# A nanobody on the sheet and loop of a PilZ domain

The surface covered by this binder was a patch of β-strands and an adjoining loop on a PilZ domain-containing protein from Planctomycetota. The binder was a 117-residue nanobody (VHH), numbered here sequentially rather than by an antibody scheme. Nothing here was measured: all structures and effects were computed.

Target sequence: MTTHDETVHGTGFISSTLSISGGSPLDGSATLFQLDGERFGEMHSLVELAISDQALEGRTAAPLSAGAAVSLGFEAPGTPARHGEVVKCDPCGEGWRIGIRLADAA

Starting nanobody: DVQLVESGGGVVQPGGSLRLSCVASGYTSGIYVMGWYRQAPGKEREKVAHINRYGRTSYADSAKGRFTISRDESKNTVYLQMNSLRPEDTAAYYCRAFDIVLFAQYWGQGTLVTVSS

In silico complex, binder last:
Amino acid sequence: MTTHDETVHGTGFISSTLSISGGSPLDGSATLFQLDGERFGEMHSLVELAISDQALEGRTAAPLSAGAAVSLGFEAPGTPARHGEVVKCDPCGEGWRIGIRLADAA
Amino acid sequence: DVQLVESGGGVVQPGGSLRLSCVASGYTSGIYVMGWYRQAPGKEREKVAHINRYGRTSYADSAKGRFTISRDESKNTVYLQMNSLRPEDTAAYYCRAFDIVLFAQYWGQGTLVTVSS
């Protein structure tokens, strides 16, 4: 039994990690593909994922532009691709904490 | 499965024009965006232009004002109208597409454009 523990509830620290409201951890990584703009076609790996119905957070090595349209493929089995828009990109260690507003599942 | 086939490349004098075509075939319903890249010898592949399913376009600085990307009404064919061509436009031009349902990218085989006297 995965514990009910604090990983899903927003304490002060966990809330900042899941600032896109209400996410639950998702195992594995995601690959992000940039769908528009000057950086169209760039691919980035995201780790430390948290996901909800309308949002995804993760960590990546390179910054992303707020407003970028993106597609996401997930390592976790049975998790369909999603797409959306980058809404947050904050420094986090030697990488970046990325927040994405998700469109409805395709 | 999607296949992309480019055509329209060739040899043209500076100041001339060419129109490239890229036809997507197969299961294309998830394709969100199509576009053109180019690669000159010894250089990295670079974006030229793209057009998304809603008709929004984007151009590299080197293409603005000279190149126009468009698509037919079926949305399975994308064109690149290249005007006022310069020797530095010499490159292999590749079509690229991305499918947001399957999370898959596709590349064409390329078509060569040579601009020289």
């Amino acid at each position: 039994m995965t514990t009910h523990d604090e990983t899903v509830h927003g304490t002060g620290f966990i809330s900042s990690t899941l600032s896109i409201s209400g996410g639950s951890p998702l195992d594995g990584s995601a690959t992000l593909f940039q769908l528009d703009g000057e950086r169209f076609g760039e691919m980035h790996s995201l780790v430390e994922l948290a996901i909800s119905d309308q949002a995804l957070e993760g960590r990546t090595a390179a910054p992303l532009s707020a407003g970028a349209a993106v597609s996401l493929g997930f390592e976790a089995p049975g998790t369909p691709a999603r797409h959306g828009e980058v809404v947050k990109c904050d420094p986090c260690g030697e990488g970046w904490r990325i927040g994405i507003r998700l469109a409805d599942a395709a | 499965d999607v296949q992309l086939v480019e055509s329209g490349g060739g040899v043209v004098q500076p100041g001339g024009s060419l129109r490239l075509s890229c036809v997507a075939s197969g299961y294309t319903s998830g394709i969100y965006v199509m576009g053109w890249y180019r690669q000159a010898p010894g250089k990295e592949r670079e974006k030229v232009a793209h057009i998304n399913r809603y008709g929004r376009t984007s151009y590299a600085d080197s293409a603005k004002g000279r190149f126009t990307i468009s698509r037919d009404e079926s949305k399975n064919t994308v064109y690149l109208q290249m005007n006022s061509l310069r020797p530095e436009d010499t490159a292999a031009y590749y079509c690229r597409a991305f499918d947001i349902v399957l999370f898959a990218q596709y590349w064409g085989q390329g078509t060569l454009v040579t601009v020289s006297s």

The target's strands presented T31, F33, S71, L72, G73 and H83, and its loop ran from L35 to F40. The nanobody's CDR3 lay mainly over the strands, while CDR1, CDR2 and the framework met the loop. Each variant was built on the current lead, the best design up to that point, and compared with it. All mutations were in the binder.

## CDR3 and the target's strands

I100L changed a CDR3 isoleucine that rested against the target's L35 and H83. The variant was predicted to bind the target far less tightly than the current lead, still the starting design. It had no dependable docked position, so no new contacts could be read. Leucine is about as large and hydrophobic as isoleucine but branches one carbon further out, which suggested that shape mattered here.

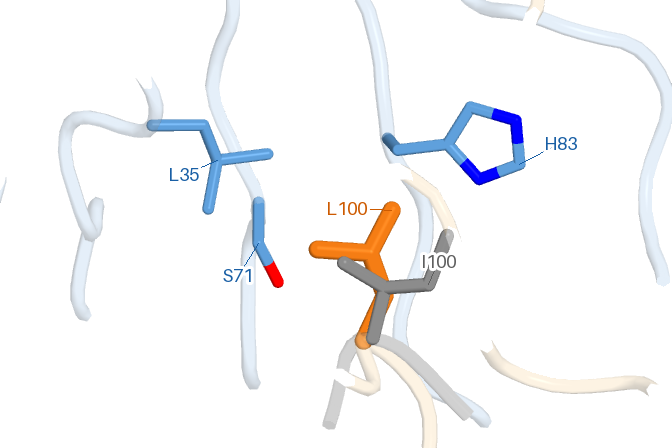
I100L beside the target's L35, S71 and H83, with the old side chain in gray, the new one in orange and target residues in blue. In every panel, a dashed line is a polar contact in that particular model; the text follows the consensus of the predictions, so the two can differ.

I100V+F103Q altered the same isoleucine together with the binder's F103, whose ring lay across the target's T31, F33, S71, L72 and G73. With both mutations in place, the binder underperformed the current lead by a wide margin in the predictions. Its placement on the target was uncertain. Valine shortened one hydrophobic contact and glutamine put a polar amide in place of a ring, so either could have been responsible.

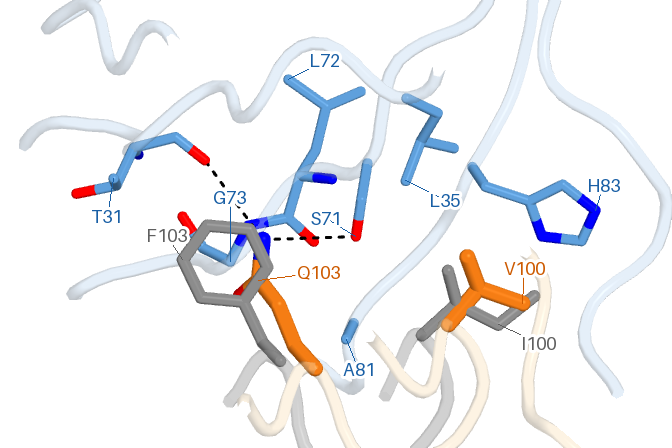
I100V+F103Q with the target's T31, L35, S71, L72, G73 and H83.

F98I replaced another CDR3 ring, which touched the target's F33, L35 and S71. In its presence, modelled binding appeared diminished. The isoleucine kept target F33 and L35 and reached F40, but gave up S71. Elsewhere, binder F103 picked up target A81, and binder R96 lost target F33. A flat ring probably spanned the space between target F33 and S71 better than a branched aliphatic group.

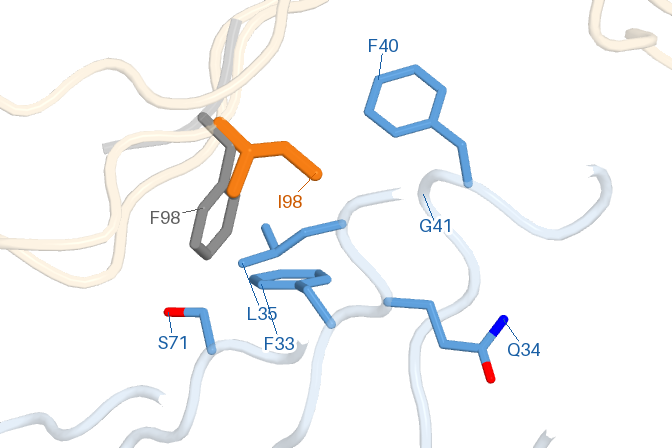
F98I among the target's F33, L35, F40 and S71.

## CDR1 and CDR3 across the loop and strands

V33I added a carbon to a CDR1 valine that sat against the target's loop residue F40. Making this mutation sent predicted binding sharply down, and no reliable complex emerged. The space beside target F40 may have been too tight for a larger side chain.

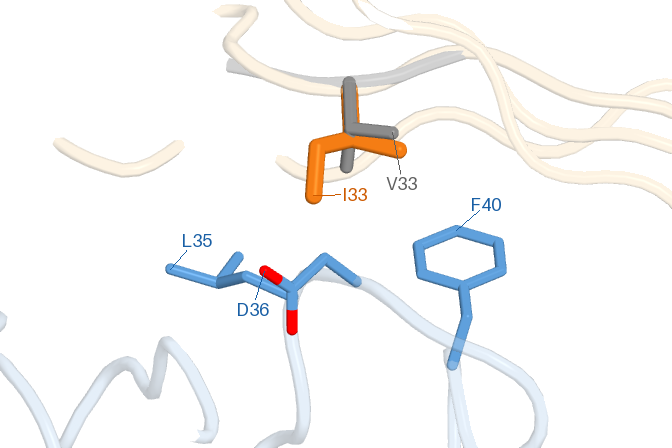
V33I laid onto the earlier design's pose, near the target's L35, D36 and F40.

F103V removed the CDR3 ring that covered the target's T31, F33 and S71 to G73. Its computed effect on binding was strongly negative, and the binder could not be placed with any certainty. Glycine has no side chain, so target G73 leaves an exposed stretch of sheet that a flat ring can cover. Valine was probably too short to do so.

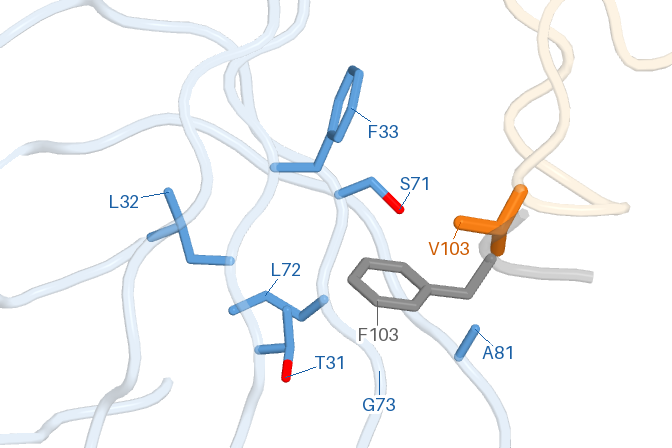
F103V facing the target's T31, F33, S71, L72 and G73.

Y32L exchanged a CDR1 tyrosine that leaned on the target's L35. The variant was expected to bind much less tightly than the current lead, and it lacked a well-defined binding mode. Leucine against leucine is chemically reasonable, so the result suggested that the tyrosine offered more than hydrophobicity, perhaps a broad face for the target or support for the binder's own loops.

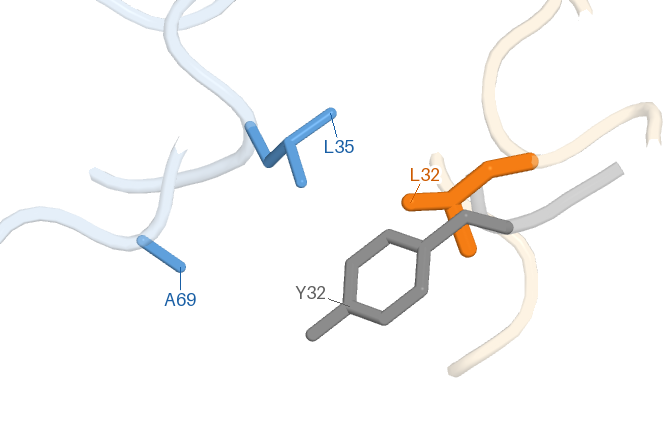
Y32L near the target's L35 and A69.

F103A cut the CDR3 ring over the target's T31, F33 and S71 to G73 back to a methyl group. With F103A in place, the modelled binder fell far short of the current lead, and its docking was unresolved. Like valine, alanine probably left that stretch of sheet uncovered.

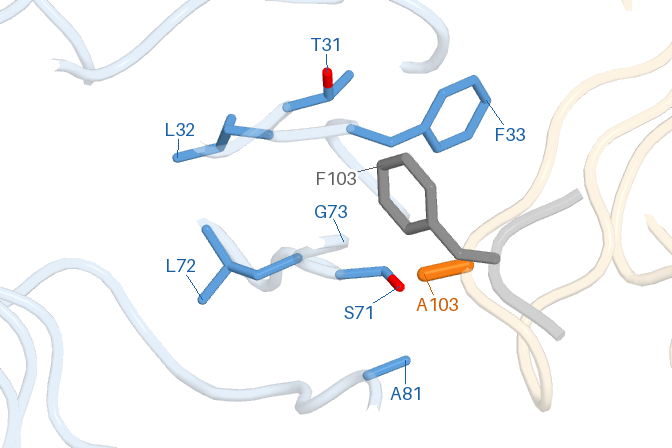
F103A opposite the target's T31, F33, S71, L72 and G73.

G30S gave a side chain to a CDR1 glycine that had no persistent contact with the target. In the presence of G30S, predicted binding appeared reduced. The serine made no lasting contact either, so the contacts did not explain the result. Glycine can adopt backbone angles that other residues resist, and CDR1 may have relied on that freedom.

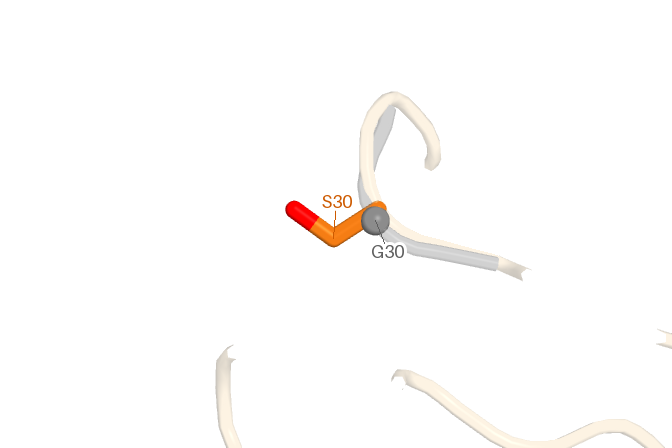
G30S, with no target residue close enough to be drawn.

F98W+F103V enlarged the CDR3 ring touching the target's F33, L35 and S71 and removed the one lying over target G73. When both changes were made, computed binding dropped steeply, leaving no trustworthy arrangement of the two proteins. F103V had already done this alone. Tryptophan at 98 did not rescue it, but its own effect remained unknown.

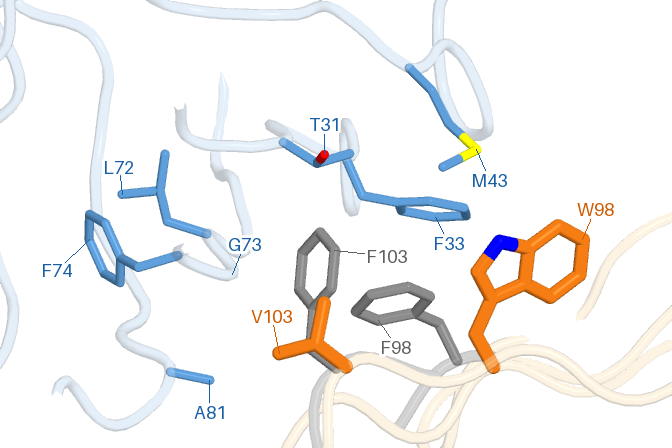
F98W+F103V with the target's T31, F33, M43, L72 and G73.

I100F put a ring in place of the CDR3 isoleucine against the target's L35 and H83. The predicted effect on binding was severely negative, and the binder found no consistent seat on the target. Taken with I100L, this pointed to a site suited to isoleucine's compact, β-branched shape. None of the variants so far had been carried forward.

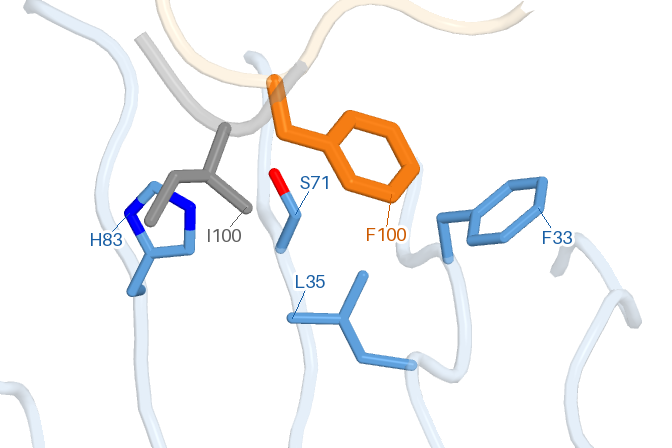
I100F beside the target's F33, L35, S71 and H83.

## CDR2 and the target's loop

H50W enlarged a CDR2 histidine that met the target's D36, G37 and F40. The variant was predicted to bind more tightly than the current lead, and it took over that role. The tryptophan lay against target G37 and F40 and no longer touched D36. With no new partner to explain the gain, the likely reason was a better fit: a broad, less polar indole can cover both a phenylalanine and the bare backbone of a glycine.

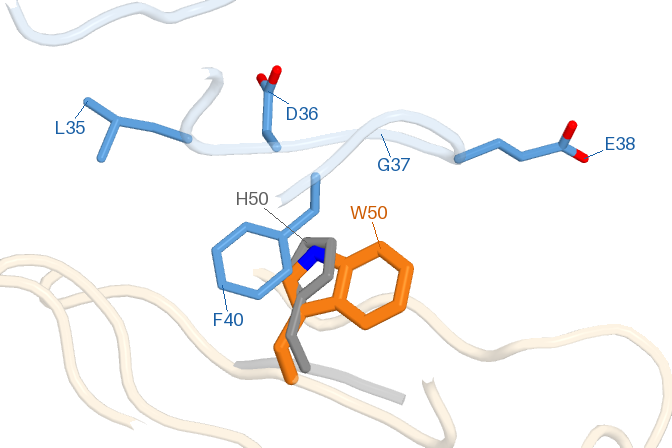
H50W against the target's loop from L35 to F40.

W50S then replaced that tryptophan, which touched the target's G37 and F40, with a small polar residue. With W50S in place, the binder performed far below the current lead in the predictions and had no credible docked structure. The order of tryptophan, then histidine, then serine suggested that this loop rewarded a large ring surface. W50 was kept.

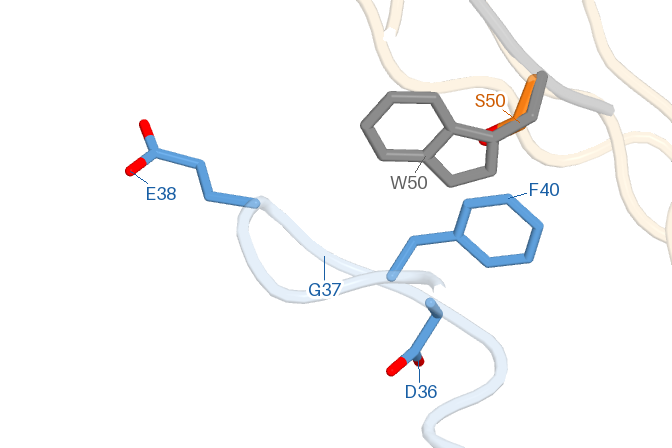
W50S laid onto the earlier design's pose, near the target's D36, G37, E38 and F40.

## Around the target's F33, L35 and F40

F98H, made on the H50W lead, changed the CDR3 phenylalanine that touched the target's F33, L35 and S71. In its presence, modelled binding appeared enhanced, and H50W+F98H became the current lead. The histidine kept those partners and added a hydrogen bond to target S71, while binder Q105 came into contact with target F33. Unlike isoleucine, histidine preserved a flat ring, and its nitrogens probably suited a site with a serine at its edge.

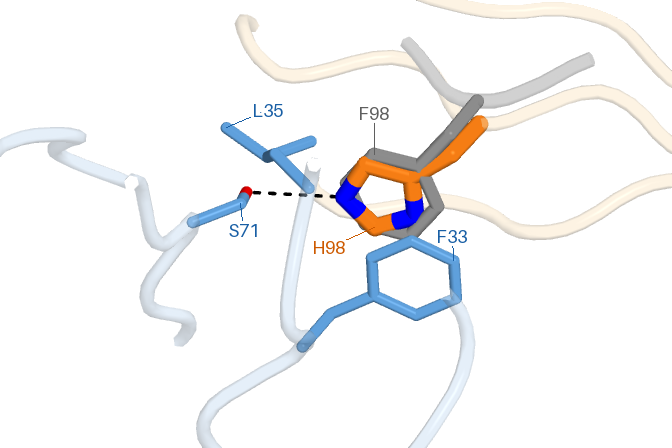
F98H with the target's F33, L35 and S71.

F103L replaced the CDR3 ring that, in this lead, touched the target's M43 as well as T31, F33 and S71 to G73. Making the swap lowered predicted binding greatly, and the binder's position became unreliable. Leucine was the closest in size of the aliphatic residues tried here, so the sheet seemed to need the flat aromatic face and not merely a hydrophobic group.

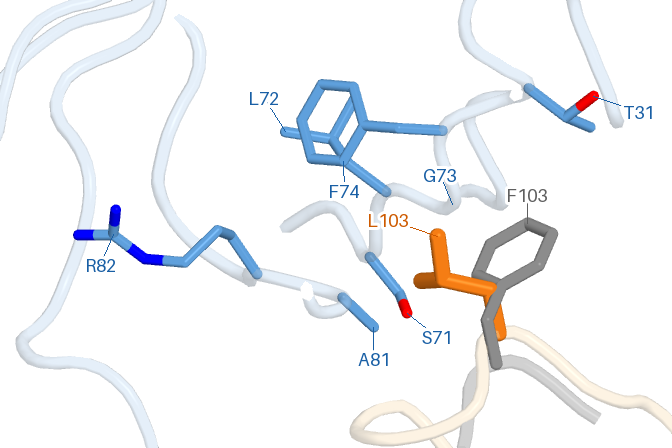
F103L laid onto the earlier design's pose, over the target's T31, S71, L72, G73 and A81.

Y32D+F103L paired that same CDR3 mutation with an aspartate in place of the CDR1 tyrosine on the target's L35. The computed effect on binding was strongly negative, with no clear docking arrangement. A charge beside a leucine would generally be unfavorable, but F103L alone was enough for such a loss, so the aspartate could not be judged separately.

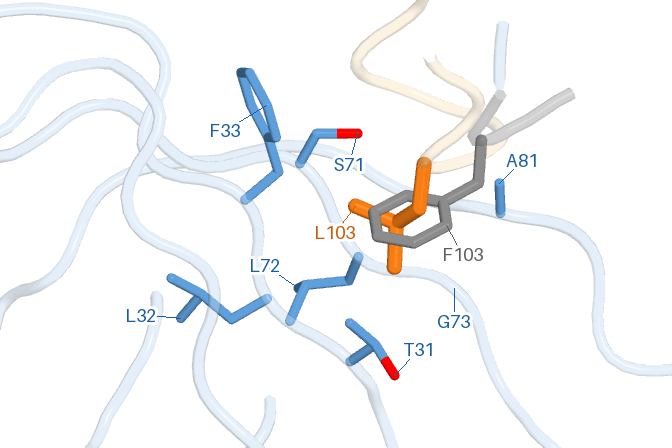
F103L from the Y32D+F103L variant, laid onto the earlier design's pose, with the target's T31, F33, S71, L72 and G73.

V33A+Y54L shrank the CDR1 valine against the target's F40 and replaced a CDR2 tyrosine that had no regular target contact. The variant was expected to bind more tightly than the current lead, and both mutations were carried forward. Binder A33 still touched target F40, and binder L54 made no stable contact. Binder W50 gained target F33 and G41. The backbone hydrogen bond from the framework's K47 moved from target G37 to F40, while binder Y37 and K47 stopped packing against F40.

The smaller residue at 33 may have let the target's loop settle differently against the binder, which would fit the crowding inferred for V33I. Neither mutation was tried alone, however, so the gain belonged to the pair.

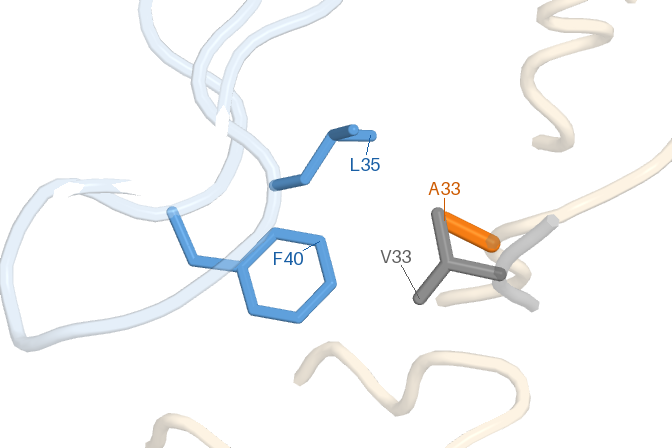
V33A beside the target's L35 and F40.

## The assembled interface

The best design overall was V33A+H50W+Y54L+F98H. It was predicted to bind far better than the starting nanobody, and its interface was modelled with confidence.

Final nanobody: DVQLVESGGGVVQPGGSLRLSCVASGYTSGIYAMGWYRQAPGKEREKVAWINRLGRTSYADSAKGRFTISRDESKNTVYLQMNSLRPEDTAAYYCRAHDIVLFAQYWGQGTLVTVSS

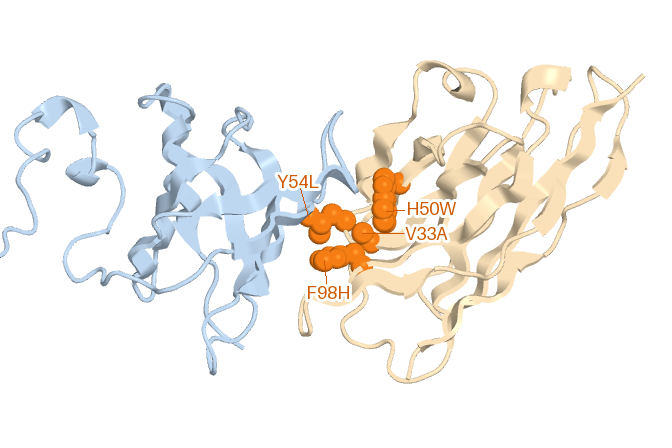
The whole final complex, with the target in pale blue, the binder in pale orange and the side chains that differ from the start as orange spheres.

## What this target wants from a binder

On the target's strands, the predictions favored a phenylalanine at binder position 103, lying over G73 and its neighbors. At binder position 98 they favored a histidine, a flat ring able to touch target F33 and hydrogen-bond to S71. Position 100 did best with isoleucine against target L35 and H83, and position 32 with tyrosine against L35.

Around the target's F40, they favored a large aromatic residue at binder position 50, with tryptophan the best tried. Alanine at 33 was also favored, though only tested together with leucine at 54. In the final model, binder K47, N52 and S58 hydrogen-bonded to the loop's backbone and binder R56 formed a salt bridge with target D36, but none of these was tested by mutation.

The predictions argued against aliphatic replacements for the rings at binder positions 32, 98 and 103, leucine or phenylalanine at 100, extra bulk at 33, and serine at 50 or in place of G30. Overall, they favored flat rings on the target's exposed patches, closely fitted side chains between them, and a polar ring atom where a hydrogen-bond partner was within reach.